A surface that mixes exposed hydrophobic side chains with arginines poses a double problem: a binder has to cover the nonpolar groups while leaving the charges in water or giving them polar partners. The site considered here, on an ABC transporter domain-containing protein from Robbsia andropogonis, was a surface of this kind. Every structure and binding outcome below came from computational prediction, not from measurement.

The target sequence was: MTALVETRDLALRLRDYPALHAGDVVQRTDRLALAIHAGDHIALQGPSGTGKSVLLRTLALLDAPVNGSVFYRGHPIAAAAVPRYRRAVAYLPQRPTLSGETVRDALQWPYTFAAHRDHRYDEAAALALTAQAGKPEAFLDNPTATLSGGESQVAALIRAVLLDPDVLLLDEPTAALDPESASVVEALVAQWANGQGPASVTSPAHTAGTRATPARLPRAYVWISHDPAQAARVGTMRWHLVSS

The starting design, a minibinder of 93 residues, was: GKSQAEIQKEFIKKVLKNPKNKKFIIESAKEAGFSKELIKKLLKKIEEKDIDKLFKEFLKDKKNSKAFKRFILELKYPPLDEDFDELFKELKK

Backbone model:
Amino acid sequence: MTALVETRDLALRLRDYPALHAGDVVQRTDRLALAIHAGDHIALQGPSGTGKSVLLRTLALLDAPVNGSVFYRGHPIAAAAVPRYRRAVAYLPQRPTLSGETVRDALQWPYTFAAHRDHRYDEAAALALTAQAGKPEAFLDNPTATLSGGESQVAALIRAVLLDPDVLLLDEPTAALDPESASVVEALVAQWANGQGPASVTSPAHTAGTRATPARLPRAYVWISHDPAQAARVGTMRWHLVSS
Amino acid sequence: GKSQAEIQKEFIKKVLKNPKNKKFIIESAKEAGFSKELIKKLLKKIEEKDIDKLFKEFLKDKKNSKAFKRFILELKYPPLDEDFDELFKELKK
Repeated sequence: MTALVETRDLALRLRDYPALHAGDVVQRTDRLALAIHAGDHIALQGPSGTGKSVLLRTLALLDAPVNGSVFYRGHPIAAAAVPRYRRAVAYLPQRPTLSGETVRDALQWPYTFAAHRDHRYDEAAALALTAQAGKPEAFLDNPTATLSGGESQVAALIRAVLLDPDVLLLDEPTAALDPESASVVEALVAQWANGQGPASVTSPAHTAGTRATPARLPRAYVWISHDPAQAARVGTMRWHLVSS
Repeated sequence: GKSQAEIQKEFIKKVLKNPKNKKFIIESAKEAGFSKELIKKLLKKIEEKDIDKLFKEFLKDKKNSKAFKRFILELKYPPLDEDFDELFKELKK
């Protein structure tokens, strides 16, 4: 089975080069050979400053590696293909920004780009995800400028799930949430990744233009968490950065 | 180390400098609402190979700066996390 994302000799841009334990495989962060397959639920842990965010940003092609390459579905990623790659492999920062006057505007904004021309914003799916996240419908009308950190995390996550990428790279996505809200978000992401979210999340508009087609591959994610209990809940696989 | 804005600036410069990307650049400019005249100006400036000067001219041109910002975003498809104000400040340097 071809990986969704694969690296070859990938050297992260770090001051120190900790080891990465990917299950039983120990790798050097200056020559990573990683693979993310459909259905992978990966928890990424390690001490602060060991390069967790740099790893995710490098996989998303937001940070340049020192050396090495990232591959998408077995293919190298040319500059012209980067928008389609970032549509498919999306990074969600701990402190997201939201473009637009309202939450609804922020959810709609990605659909104005050429990378999403074959997608349509689905209001029913947005409302279903909002309800699933424990927010009232009115949340979509809230001004983005007045959102709390937790509200911003929820809105950005709804935006990301609505876009339905192949891989989500999640940088402490519940850090600003209380435990109950974090549990709701964990369930939302798990359901999305397993293809079991609200009926409109798996909209045919998200798959290659036709939908009586073969089943879409399960989605994958890498979830940075500093909480071992959360990591155990969200990940069936573990990546761990070890101080050098 | 380089800031995230500096890293993205270098990426955009590499995209614009590579002749293989010409079709992609034209398509991105059309999506951003460039007129045929503005696309010709853009391509001429790219051929002059001073991309930093290109950034300054288009971003400081009040008539066209909004379209140019959108063009930059079409080239890279914005990540959900990026602070675009800092990127555009960096491009203006």

The binder met the target mainly through its first, second and fifth helices and the loop after the fifth. Each variant was made from the best design so far, called the baseline, and compared with it.

## Variant 1: P78F and L80Q

Both replacements fell in the loop. Binder P78 had rested against target W109 and F113, while binder L80 had lain against target R159, A160 and L163, its backbone hydrogen-bonded to R159. Judged against the baseline, the variant's predicted hold on the target was far looser, and it was dropped. No reliable bound arrangement emerged. Proline restricts the backbone, so losing it may have unsettled the loop, although the two replacements were not separated here.

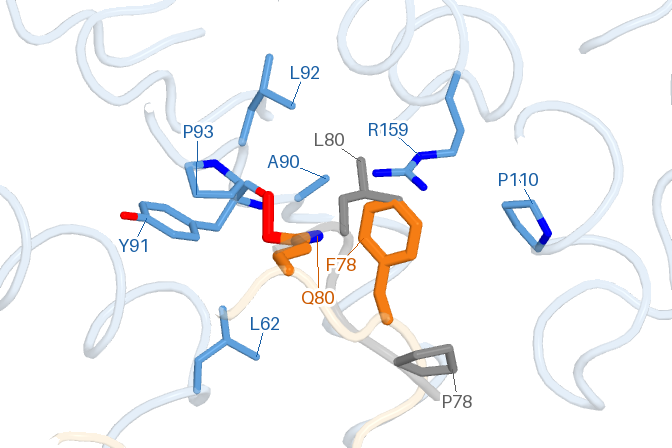
Binder replacements L80Q and P78F, with old side chains in gray, new ones in orange, and target residues including L62, Y91, P93 and R159 in blue. These views use one predicted model apiece and draw its polar contacts as dashes; only those that persist from model to model count as bonds in the text.

## Variant 2: Q8H and R70F

Binder Q8, in the first helix, had hydrogen-bonded to the backbone of target L62. Binder R70, in the fifth, had leaned on target T112 and F113 and hydrogen-bonded to the threonine's side chain and backbone. The predicted consequence of Q8H with R70F was much worse binding, so the starting design remained the baseline. The variant could not be placed with confidence. A phenyl ring cannot reproduce arginine's hydrogen bonds, which was one plausible cause.

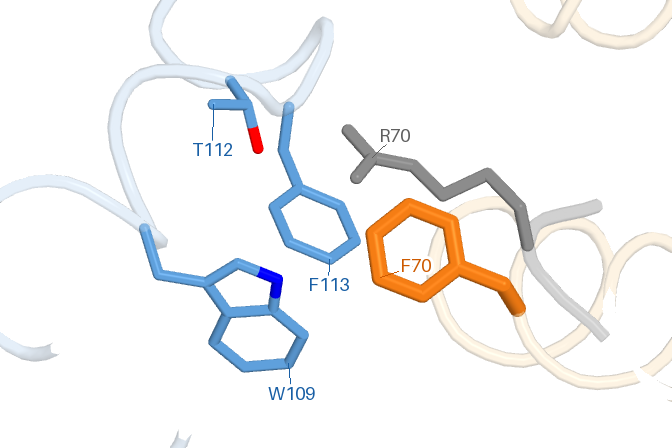
R70F near target W109, T112 and F113, with the variant laid onto the earlier design's pose.

## Variant 3: P79S

Binder P79, in the loop, had touched target L62. Taken alone, P79S was predicted to make the design bind more tightly, and this variant became the baseline. Serine touched the same leucine, so the contacts did not explain the gain. A small residue without proline's ring may have let the loop settle more comfortably.

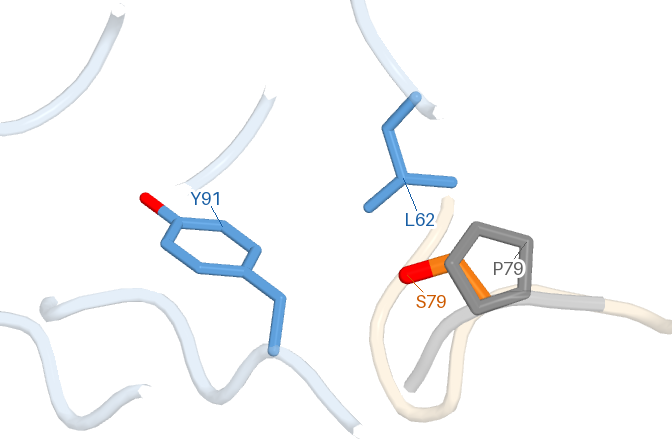
P79S beside target L62 and Y91.

## Variant 4: K76I and L80Q

Binder K76, at the end of the fifth helix, had hydrogen-bonded through its backbone to target R86, with the two positive side chains close together. Binder L80 had contacted target R159 and A160, its backbone bonded to R159. Binding was computed for K76I with L80Q, which together helped, and both were carried forward.

Binder I76 kept the backbone bond without the like charge. Binder Q80 lay against target L92 and P93 and offered target R159 a side-chain hydrogen bond. Less repulsion, a polar partner for the arginine, or both may have outweighed the contacts lost elsewhere, those of binder L73, S79 and E82 with target W109, L62 and T97 respectively. Since L80Q was acceptable here, P78F became the likelier culprit in the first variant.

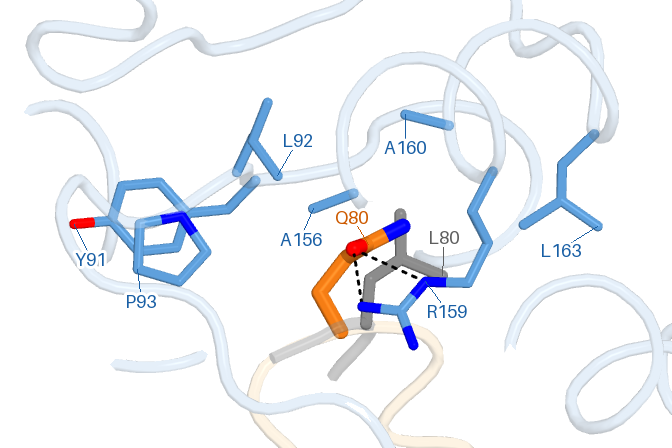
L80Q among target L92, P93, A156, R159, A160 and L163.

## Variant 5: F11Y, F34M and D83N

Binder F11, in the first helix, had covered target A79 and V82, whereas binder loop residues F34 and D83 had made no lasting contact. Following these replacements, predicted binding was enhanced, and all three entered the baseline. Binder Y11 only grazed its old partners, M34 and N83 stayed off the target, and binder F24 gained a contact with target A79. These small shifts gave no clear explanation, and no single replacement could take the credit.

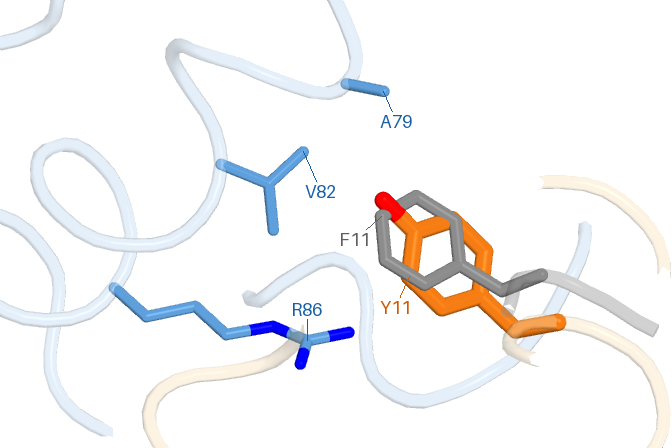
F11Y near target A79, V82 and R86.

## Variant 6: R70L, L73A and D81G

Binder R70 had hydrogen-bonded to target T112 and, like its helix neighbor L73, had touched target F113. In the loop, binder D81 had met target P93 and formed a salt bridge with target R159. After these replacements, the computed affinity was far lower, and the baseline stood. Binder A73 still reached target F113, but L70 had no stable partner and G81 merely brushed target Y91 and P93. The lost hydrogen bonds and salt bridge probably contributed, and glycine may also have loosened the loop.

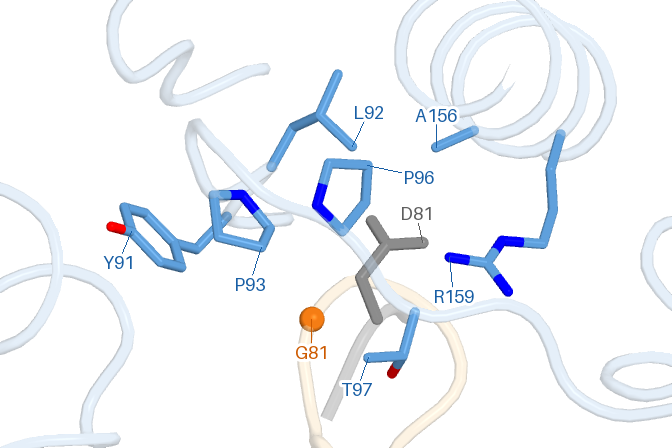
D81G with surrounding target residues, including Y91, P93, T97 and R159.

## Variant 7: L16F

Binder L16, in the first helix, had no persistent contact with the target. Against the baseline, the L16F variant's modelled hold was looser, and leucine was retained. Phenylalanine did not engage the target either. Elsewhere, binder Q4 lost its hydrogen bond to the backbone of target L62, while binder Y11 gained contacts with target A79 and V82, and binder D81 with target T97. The larger side chain may have shifted the helix, an indirect effect that the contacts alone could not establish.

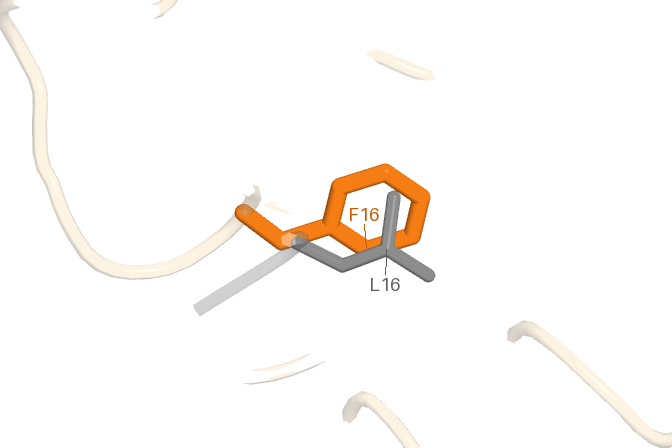
L16F, with no target residue close enough to be drawn.

## Variant 8: R70V, Y77E and N83L

Binder R70 had bonded to target T112, and binder N83 had no regular partner. Binder Y77, at the start of the loop, had nestled among target P83, R86, R87, F113, A115 and H116, hydrogen-bonding to the histidine. For this combination, predicted binding worsened greatly, and it was discarded. No dependable complex was obtained. Although glutamate might seem suited to nearby arginines, it lacks tyrosine's broad ring, and valine cannot supply arginine's hydrogen bonds. Either loss could have been responsible.

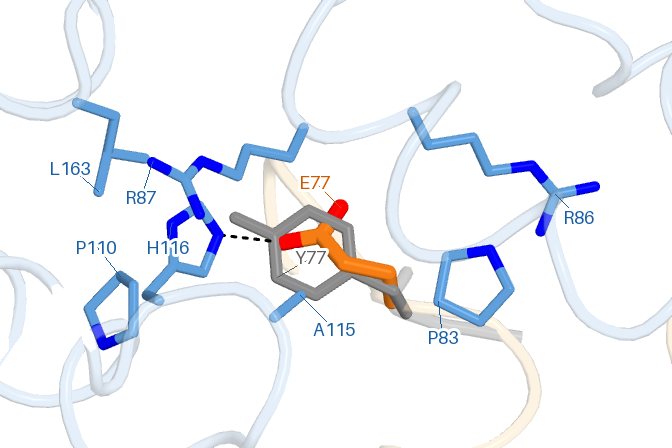
Y77E among target P83, R86, R87, A115 and H116.

## Variant 9: Q4Y and Q8F

In the first helix, binder Q4 had hydrogen-bonded to the backbone of target L62, and binder Q8 had lightly touched target L61, L62 and R86. This variant was expected to bind less tightly than the baseline and was not kept. Both rings lay against target L62, and F8 also met target R86. The binder loop gained contacts with target R86, T97 and S99, but its P78 parted from target W109. The added contacts apparently did not repay the loss of that packing and of the glutamine's hydrogen bond.

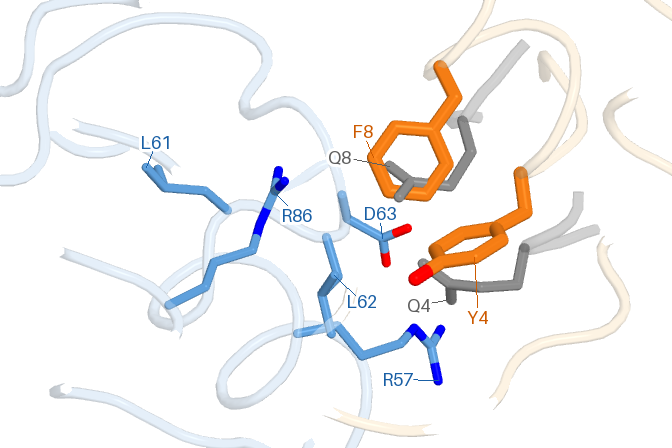
Q8F and Q4Y near target R57, L61, L62, D63 and R86.

## Variant 10: D61N

Binder D61 sat in a loop without sustained target contact. Binding was modelled for D61N, which neither helped nor hurt appreciably, so the baseline kept aspartate. Asparagine also stayed clear of the target, suggesting that this charge mattered little to the interface.

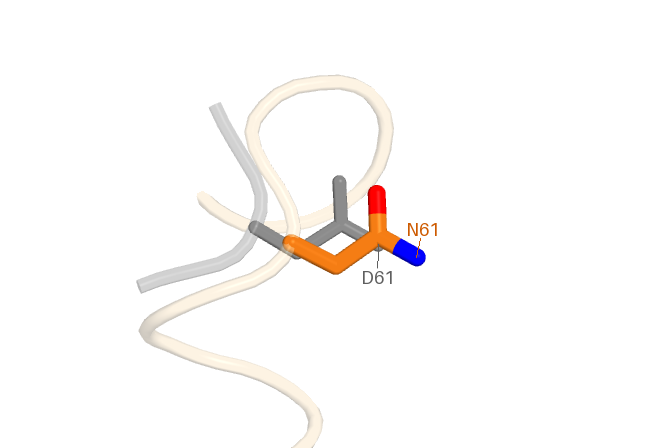
D61N, with no target residue near enough to appear.

## Variant 11: S79K

In the current baseline, binder S79 had touched target L62 and hydrogen-bonded to the backbone of target Y91. Following S79K, predicted binding was sharply reduced, and serine stayed. Lysine kept the leucine contact but lost the hydrogen bond, while binder Y11 gained contact with target V82. Serine had now outperformed both proline and lysine, which suggested that the position suited a short polar side chain able to meet the target's backbone.

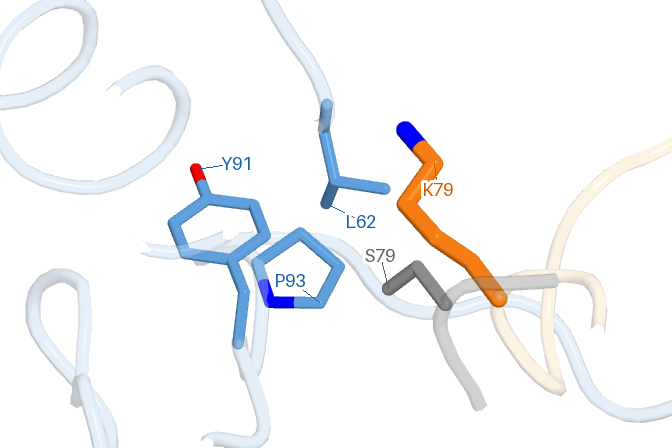
S79K beside target L62, Y91 and P93.

## Variant 12: Q4R, E74Q and N83R

Binder Q4 had bonded to the backbone of target L62, and binder N83 had been free of the target. Binder E74, in the fifth helix, had rested on target F113 and hydrogen-bonded to the backbone of target A114. After these replacements, the predicted affinity was much lower, and none was kept.

Binder Q74 preserved the old contacts and added a bond to the backbone of target T112. Binder R4, however, came close to target R57, and binder R83 only skimmed target T97. Binder Y11 gained contacts, while binder F24 and R70 lost packing against target A79 and T112 respectively. Each replacement made the binder more positive, which probably suited this arginine-rich site poorly.

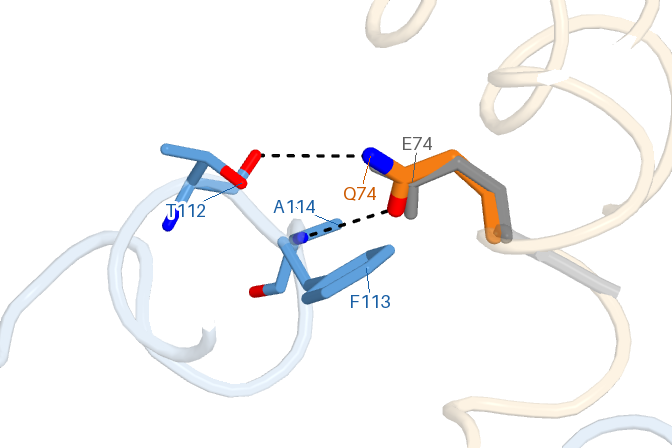
E74Q beside target T112, F113 and A114.

## Variant 13: Y77R, P78A and E82M

Binder Y77 had filled the space around target P83, R86, R87 and H116, and binder P78 had covered target W109 and F113. Binder E82 had made only glancing contact with target L62 and T97. Relative to the baseline, the variant's computed hold was far looser, and it was set aside. Its position on the target was uncertain. Placing arginine among arginines and removing the proline from its aromatic partners were both plausible causes.

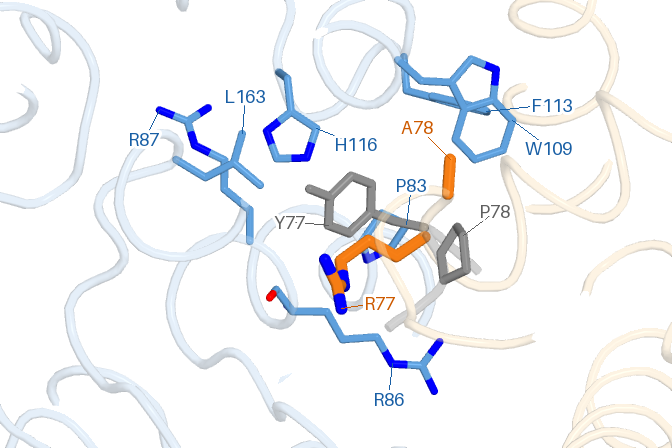
Y77R and P78A with target residues including R86, R87, W109, F113 and H116.

## Variant 14: R70K, E74R and L75S

All three positions lay in the binder's fifth helix. R70 and E74 had flanked target F113, bonding to target T112 and A114 respectively, while L75 had scarcely reached target P83. The modelled consequence was much weaker binding, and the baseline was unchanged. No trustworthy placement was found. Lysine keeps arginine's charge but not its flat hydrogen-bonding group, and E74R reversed a charge near a positive surface, so either may have contributed, as may serine's low helix propensity.

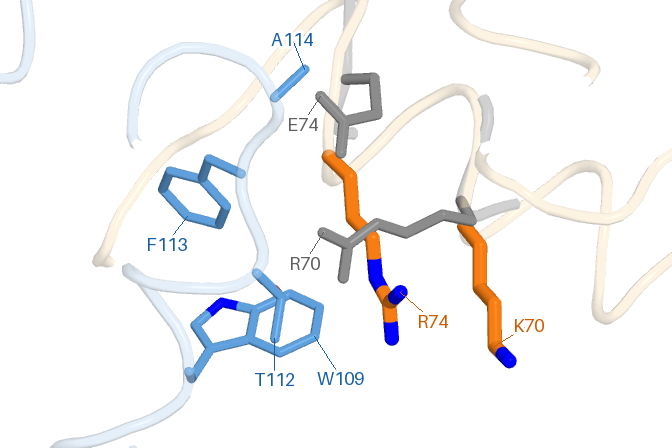
E74R and R70K near target W109, T112, F113 and A114.

## Variant 15: P78R and F84D

Binder P78 had lain against target W109 and F113, and binder F84, in the sixth helix, against the same tryptophan. This variant was predicted to bind far less tightly than the baseline and was rejected. Its contacts could not be assigned reliably. Both replacements put charges where nonpolar side chains had covered aromatic rings, and the cost of stripping water from those charges offered a likely explanation.

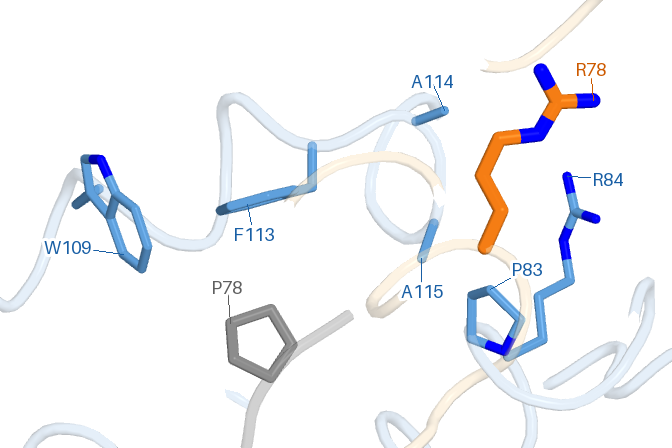
P78R near target P83, W109 and F113, with the variant superimposed on the earlier design's pose.

## Variant 16: E27D, E82L and F84L

Binder E27, in the second helix, had no consistent target partner. Binder E82 had grazed target L62 and T97, and binder F84 had touched target W109. Binding was computed for the three replacements, which together helped, and all were kept.

Binder D27 remained off the target, L84 still covered target W109, and the backbone of L82 hydrogen-bonded to target T97. Binder Q8 regained its bond to the backbone of target L62, and binder Y11 and Q80 settled against target V82 and A156 respectively. The loop may have seated better, though the individual effects were not isolated.

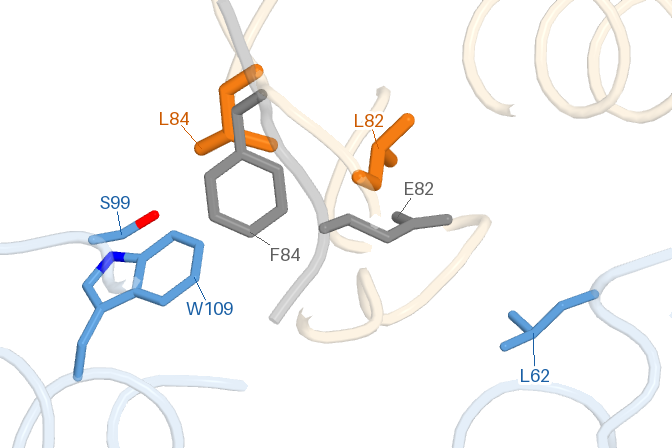
F84L and E82L near target L62, S99 and W109.

## The resulting design

Variant 16 was the best overall, with predicted binding far better than that of the starting design. It carried F11Y, E27D, F34M, K76I, P79S, L80Q, E82L, D83N and F84L.

Its sequence was: GKSQAEIQKEYIKKVLKNPKNKKFIIDSAKEAGMSKELIKKLLKKIEEKDIDKLFKEFLKDKKNSKAFKRFILELIYPSQDLNLDELFKELKK

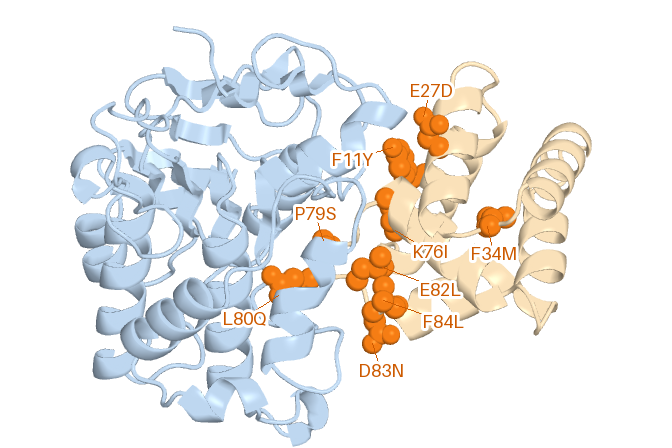
The whole final complex, with the target in pale blue, the binder in pale orange, and side chains that differ from the start as orange spheres.

## What the target wanted from a binder

The predictions favored an interface centered on target W109 and F113, covered by nonpolar binder residues L73, P78 and L84. Beside them, they favored arginine at binder position 70 to hydrogen-bond with target T112, glutamate at 74 to meet the backbone of target A114, and tyrosine at 77 to lie among target P83, R86, R87 and H116. Every variant that altered binder R70, E74, Y77 or P78 fared far worse, although each also carried other replacements.

Along the binder loop, the predictions favored a small polar serine at 79 and backbone hydrogen bonds to target T97. Glutamine at 80 beside target R159 did well in combination with an uncharged residue at 76 beside target R86. In the first helix, glutamines at 4 and 8 were preferred to a pair of aromatic rings. The changes to avoid, on these predictions, were added positive charge near the target's arginines, charged groups in place of the nonpolar cover on its aromatic patch, and extra bulk at binder position 16, even though that residue made no direct contact.